# Designing a Minibinder for Phosphoribosyl-ATP Pyrophosphatase, Change by Change

The target is phosphoribosyl-ATP pyrophosphatase from Alphaproteobacteria, an enzyme of histidine biosynthesis. The sequence used here may be one domain of it.

Target sequence: MDTLSQLSQLIRARKNADPKQSYTAQLLQGSRGRATRKFGEEAVELVIASMEGSKEDIAEEAADVIYHLMVLMAHHDMSWESVCEVLEKRQHLSGLEEKAAREIKK

The site lies on the target's helices. At one end is a basic patch, R34, R37 and K38. Acidic residues follow, E41, E42, E45, E52, D57 and E61, interleaved with a nonpolar strip of V44, V47, I48 and M51.

The binder is an 84-residue minibinder with three helices.

Starting design: SAALARKLFRELRILSREVRAFMDEHDDGSLSDENQARLEQVHADVTAAVLYAAATVDGATDAEIQQMIDYVNELRGKLEALEQ

The two are predicted to dock like this:
Amino acid sequence: MDTLSQLSQLIRARKNADPKQSYTAQLLQGSRGRATRKFGEEAVELVIASMEGSKEDIAEEAADVIYHLMVLMAHHDMSWESVCEVLEKRQHLSGLEEKAAREIKK
Amino acid sequence: SAALARKLFRELRILSREVRAFMDEHDDGSLSDENQARLEQVHADVTAAVLYAAATVDGATDAEIQQMIDYVNELRGKLEALEQ
Repeated sequence: MDTLSQLSQLIRARKNADPKQSYTAQLLQGSRGRATRKFGEEAVELVIASMEGSKEDIAEEAADVIYHLMVLMAHHDMSWESVCEVLEKRQHLSGLEEKAAREIKK
Repeated sequence: SAALARKLFRELRILSREVRAFMDEHDDGSLSDENQARLEQVHADVTAAVLYAAATVDGATDAEIQQMIDYVNELRGKLEALEQ
């Protein structure tokens, strides 16, 4: 199981954990608005890091964005797999477009 | 200039983190309704400033970048007024 799938499972496992012991549990048991706002805040931090940060800063903020995106998904009882299915469908359509272009032989 | 653009985004990072820290510190209902609304407005204005600066800085003159820095300082003043 890859790192993103493992992280998603860990986050979802925290939904009923003790919020005194788990920041993830605090977010999942709190309001949807707060969880959504935290994601937006980390997205803004990533914008700033892209404009002025090191490559390490960018990677750290991108990881924070991914974490909070997964928390937001789990707040809606949605799996990370649902995002992957959308992305895979988009790649499949792109592959068909590429095959069609190759079959135009002039 | 590249140096002035870096200053702008450094100042935006500092202010963004200060606003976030203040919001987290007061997420307990301790602010009046009026001061809560002012804080939310400062947060929204900082967010808009980050996005505007990111979209425009590559084509901006030094005078325009300095105007953005001056606006960051104005927003910092609004946050500092709430900290009283």

In the starting model, helix 1 does most of the work. Its F9 covers target M51 and E52, while R13, R17 and R20 pair with target acids. D24 and, in the loop, D27 pair with target K38 and R34. From helix 2, V50 and A54 add nonpolar contact.

The structures are computed, and every effect on binding described below likewise comes from a structure prediction model, not a laboratory test. Whether any of these designs really binds is unknown. Each round starts from the template, the best design so far.

## Round 1: D27E, T47V, A54V, G77D

These four substitutions fell in the loop after helix 1 (27), on helix 2 (47 and 54) and on helix 3 (77). What the D27E, T47V, A54V, G77D variant does to binding, relative to the template, is predicted to be essentially nothing. E27 kept the salt bridge to target R34 and added one to K38, and V47 lay against target V44, which T47 had only grazed. V54 still covered M51, and D77 touched nothing. Elsewhere V50 lost V47, perhaps offsetting the gains. The template stayed the starting design.

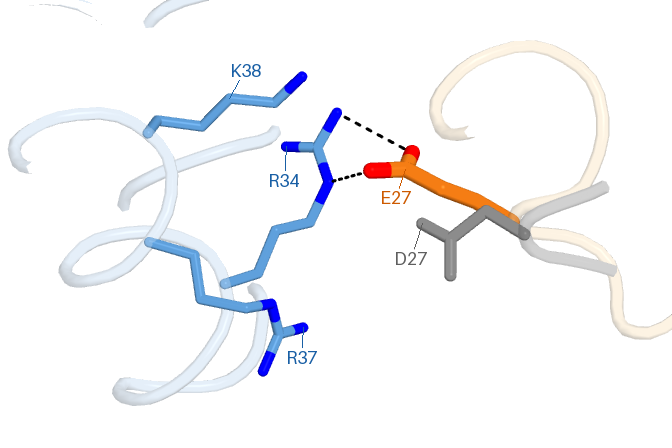
Close-up of D27E near target R34, R37 and K38, with the old side chain in gray, the new one in orange and the target's residues in blue. Here and below, any dashes link polar atoms that lie close in one sampled model; the text follows the consensus of the predictions, so the two can differ.

## Round 2: D27E, T47V

This round paired the loop substitution D27E with T47V on helix 2, leaving A54 and G77 alone. For the binder in complex with the target, the D27E, T47V variant is a predicted affinity-enhancing change. D27 had paired with target R34 only; E27 reached both R34 and K38, plausibly because glutamate is longer. V47 replaced a glancing touch on V44 with nonpolar contact. The two were not separated, so they share the credit. This variant became the template.

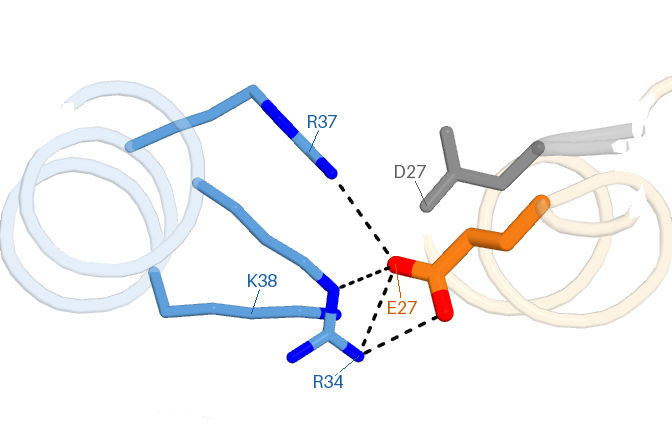
Close-up of D27E beside target R34, R37 and K38.

## Round 3: R17I, D24I

Both substitutions put isoleucine on helix 1 in place of a charged residue. Seemingly, the R17I, D24I variant's predicted affinity for the target, compared with that of the template, is much lower. R17 had bridged target E45 and E61, and D24 had paired with K38, though close to the like-charged E41. The model no longer settled on a way of docking, so the new contacts can't be read. Isoleucine cannot replace either charge, which probably contributed. The template was unchanged.

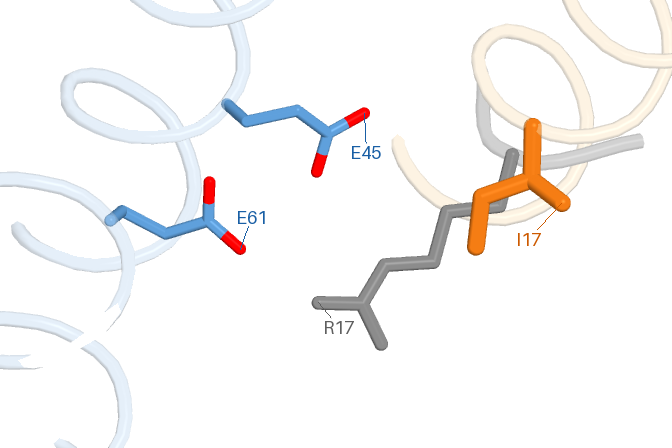
Close-up of R17I facing target E45 and E61.

## Round 4: F9L, R10V, R17F

All three substitutions were on helix 1. The binder bearing F9L, R10V, R17F is predicted to stick to the target far worse than the template. F9 had covered target M51 and E52, R10 had only brushed E52, and R17 had bridged E45 and E61. Again no dependable docked arrangement emerged. Losing the positive charge at 17 beside two acids is a likely factor, but the round cannot divide the blame. The template stood.

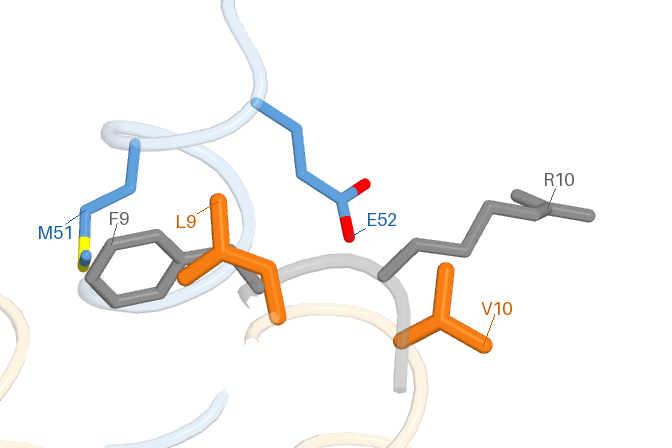
Close-up of F9L and R10V by target M51 and E52.

## Round 5: F9N, R13H, M23L

Helix 1 changed at three contact positions. What the F9N, R13H, M23L variant does to binding, relative to the template, is predicted to be a large reduction. F9 had sat on target M51 and E52, R13 had touched I48 while bridging E52 and D57, and M23 had lain against R37. The model gave no trustworthy placement afterwards. Polar asparagine is a poor match for nonpolar M51, which may be part of the reason. The template held.

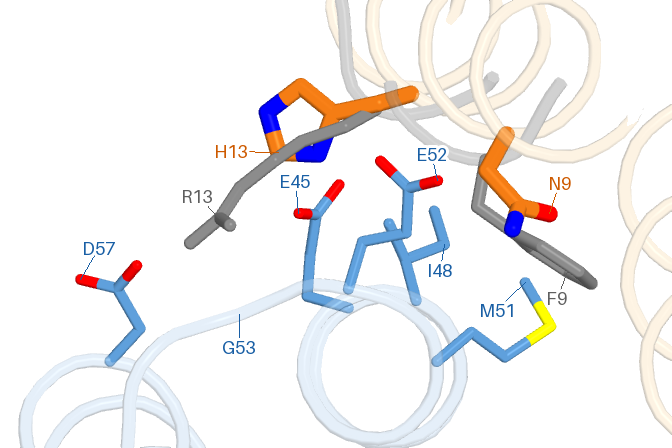
Close-up of R13H and F9N around target I48, M51, E52 and D57.

## Round 6: S16L, D24F

Two polar helix 1 residues became nonpolar. For the binder in complex with the target, the S16L, D24F variant is predicted to be a strongly affinity-reducing change. S16 had hydrogen-bonded to target E45; L16 merely grazed V44, E45 and I48. F24 met nothing, giving up D24's salt bridge to K38. R20 lost its bridges to E41 and E42, though its side chain gained a hydrogen bond to E41's backbone, and E27 lost R34. The lost charge pairs probably outweighed any nonpolar gain. The template remained.

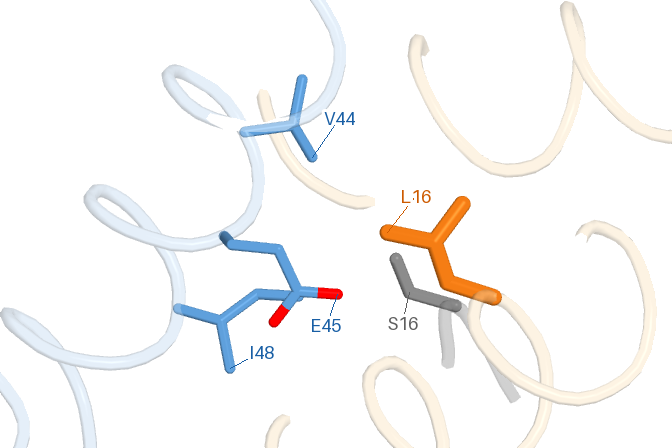
Close-up of S16L at target V44, E45 and I48.

## Round 7: A2P, S16F, L79S

S16F sat mid-helix 1; A2P, near that helix's start, and L79S, on helix 3, were away from the target. Seemingly, the A2P, S16F, L79S variant's predicted affinity for the target, compared with that of the template, is much higher. F16 traded S16's hydrogen bond to E45 for broad contact with target E41, V44, E45 and I48. H43 on helix 2 also gained contact with R37 and a hydrogen bond to E41. The large aromatic ring is the likeliest contributor, though the other two were not tested apart from it. This variant became the template.

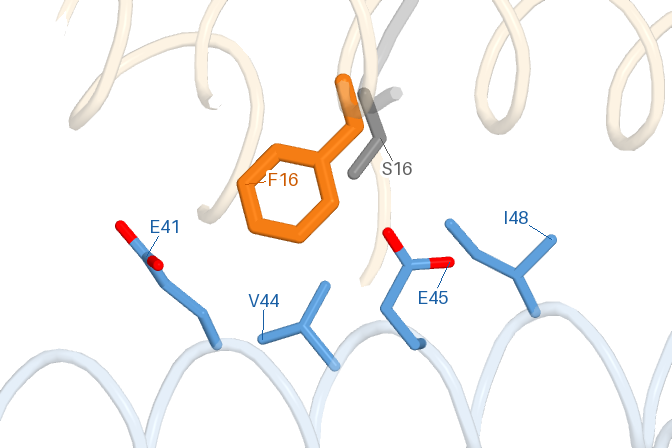
Close-up of S16F among target E41, V44, E45 and I48.

## Round 8: L12R, R20Q

Both substitutions were on helix 1. The binder bearing L12R, R20Q is predicted to stick to the target far worse than the template. L12 had only skimmed target I48, and R12 touched nothing. R20 had bridged E41, E42 and E45, despite lying close to the like-charged K38; Q20 kept contact with E41 and a hydrogen bond to E45. Uncharged glutamine cannot form those salt bridges, a probable cause. F16 also lost I48, and V50 lost V47. The template was kept.

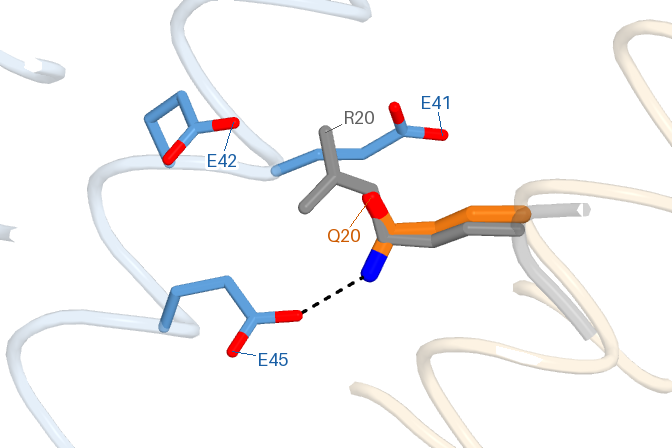
Close-up of R20Q facing target E41, E42 and E45.

## Round 9: F16H, R20M, E34D

Two helix 1 contacts changed, along with E34 on helix 2, which faces no target residue. What the F16H, R20M, E34D variant does to binding, relative to the template, is predicted to be a large reduction. H16 held target E41, V44 and E45, with a hydrogen bond to E45, but lost I48. M20 lay on E41 and E45 without any salt bridge, and H43 lost R37 and E41. The missing charge at 20 and the smaller ring at 16 may both have mattered. The template did not change.

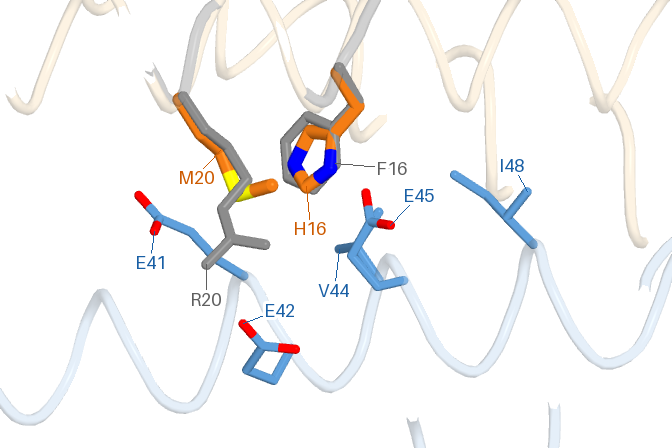
Close-up of F16H and R20M near target E41, E42, V44, E45 and I48.

## Round 10: F9W, R10Q

These neighbors lie near the start of helix 1. For the binder in complex with the target, the F9W, R10Q variant is a predicted affinity-neutral change. F9 had covered target M51; W9 covered I48, M51 and E52. Q10 grazed E52 just as R10 had. The wider aromatic contact brought no predicted gain, and the contacts do not show why. The template carried over.

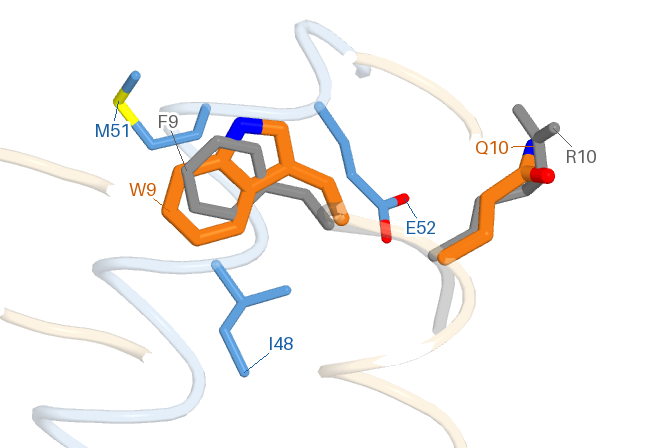
Close-up of F9W and R10Q beside target I48, M51 and E52.

## Round 11: R17E, R20P, V50P

Helix 1 changed at 17 and 20, and helix 2 at 50. Seemingly, the R17E, R20P, V50P variant's predicted affinity for the target, compared with that of the template, is much lower. E17 lost R17's bridges to target E45 and E61, P20 kept only contact with E41, and P50 kept V44 and I48 but not V47. The whole binder shifted on the target. Proline disrupts helices, and glutamate repels acids, so either could have contributed. The template was retained.

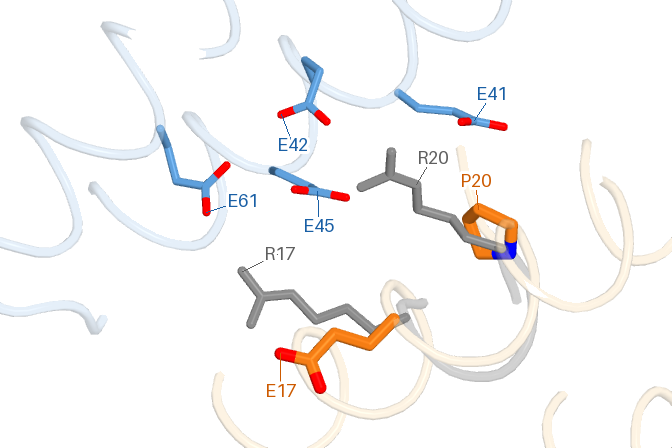
Close-up of R20P and R17E by target E41, E42, E45 and E61.

## Round 12: A5R, E18R, V47I, D58G

Only V47I, on helix 2, was at the interface; A5R and E18R were on helix 1 and D58G in a loop, all clear of the target. The binder bearing A5R, E18R, V47I, D58G is predicted to stick to the target better than the template. I47 kept V47's contact with target V44, while F16 lost I48. Those contacts do not explain the gain, and no single substitution can claim it. This variant became the template.

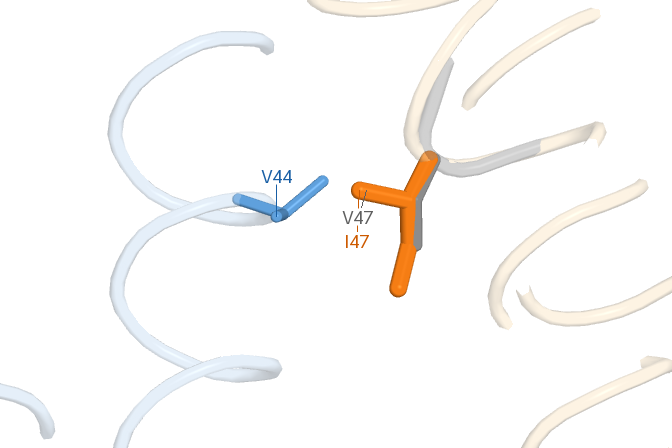
Close-up of V47I against target V44.

## Round 13: R10N, V50L

R10N was on helix 1 and V50L on helix 2. What the R10N, V50L variant does to binding, relative to the template, is predicted to be a large reduction. N10 still only grazed target E52, and L50 touched the same V44, V47 and I48 as V50. R17 lost its bridge to E61. Leucine's extra bulk may fit less well, but the contacts hardly account for so large a drop. The template stayed put.

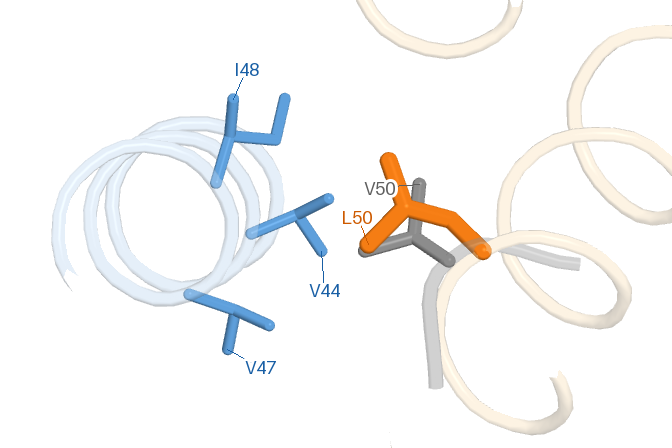
Close-up of V50L over target V44, V47 and I48.

## Round 14: R10Q, L12F, D24I, E27I

Three substitutions were on helix 1 and one in the loop after it. For the binder in complex with the target, the R10Q, L12F, D24I, E27I variant is predicted to be a strongly affinity-reducing change. D24 and E27 had both bridged target R37, with D24 also reaching K38 and E27 reaching R34. I24 merely brushed K38, and I27 touched nothing. Q10 gained contact with E52 and a hydrogen bond from its own backbone, while F12 skimmed I48 as L12 had. M23 and H43 lost R37. Removing two negative charges from a basic patch is the likeliest reason. The template survived.

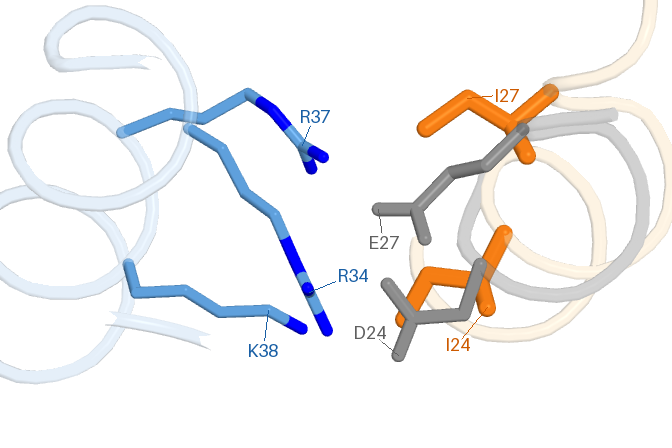
Close-up of E27I and D24I at target R34, R37 and K38.

## Round 15: R13L, R20Y, E27S

Two helix 1 arginines and the loop glutamate changed. Seemingly, the R13L, R20Y, E27S variant's predicted affinity for the target, compared with that of the template, is much lower. L13 kept target I48 but lost the bridge to E52. Y20 lay on K38 and E41 without R20's bridges to E41, E42 and E45, and S27 lost R34 and R37 altogether. D24 no longer paired with K38, and H43 lost R37 and E41. Lost charge pairing at all three positions is the probable cause. The template was untouched.

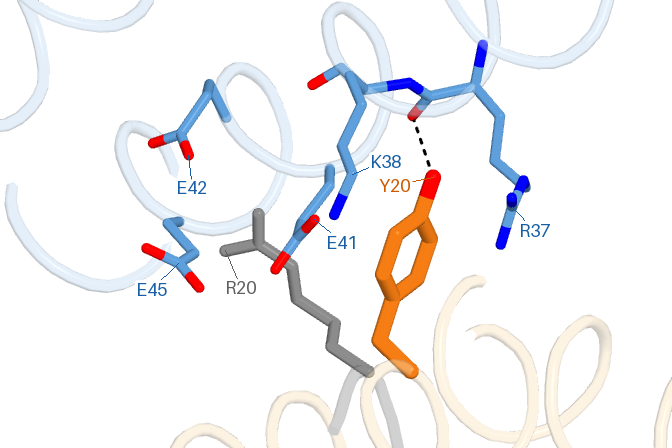
Close-up of R20Y near target R37, K38, E41, E42 and E45.

## Round 16: F9L, R10E, L51F

F9L and R10E were on helix 1, L51F on helix 2. The binder bearing F9L, R10E, L51F is predicted to stick to the target worse than the template. L9 still covered target M51 and E52, and F51 added V44 to L51's contact with V47. E10, however, placed a negative charge close to E52, and that repulsion may have contributed. The template was not replaced.

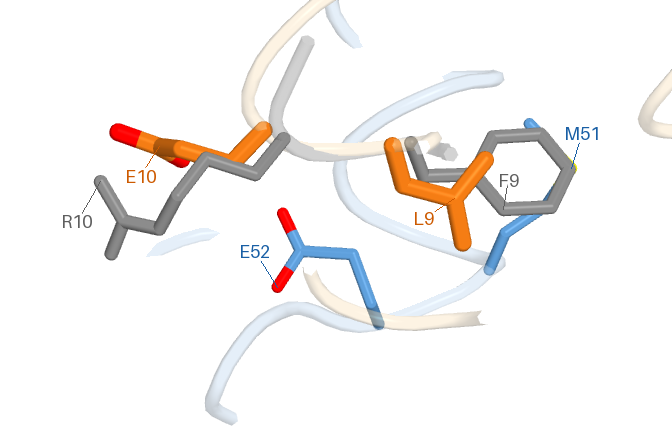
Close-up of F9L and R10E facing target M51 and E52.

## The best design and what this target wants

The best design overall is the round 12 variant, predicted to bind far better than the starting design.

Final design: SPALRRKLFRELRILFRRVRAFMDEHEDGSLSDENQARLEQVHADVIAAVLYAAATVGGATDAEIQQMIDYVNELRGKSEALEQ

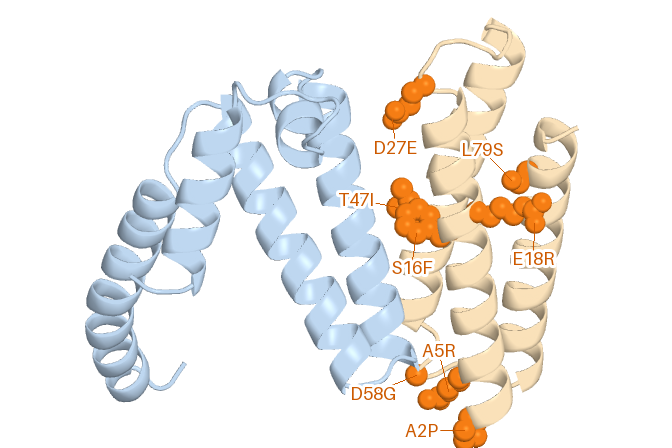
The whole final complex, with the target in pale blue, the binder in pale orange and the side chains that differ from the start as orange spheres.

The predictions favor a binder that matches charge at both ends of the site and fills the nonpolar strip between. Most substitutions arrived in groups, so these lessons are leanings, not proofs.

On helix 1, arginine is favored at 13, 17 and 20, facing the target's acids. Every replacement there came with a large predicted loss, always alongside other changes. Near target R34, R37 and K38, the predictions favor acids: aspartate at 24 and glutamate at 27. Nonpolar residues at 24, and isoleucine or serine at 27, appeared only in much weaker variants.

Position 16 seems to want a large aromatic: phenylalanine came with the biggest gain, while leucine and histidine came with large losses. Position 9 also suits an aromatic, with tryptophan about as good as phenylalanine. On helix 2, valine or isoleucine at 47 looks suitable against V44, and valine at 50 fared better than leucine or proline.

What to avoid, on these predictions, is giving up a salt bridge for nonpolar contact, setting an acid beside the target's acids, or placing proline within the contacting helices.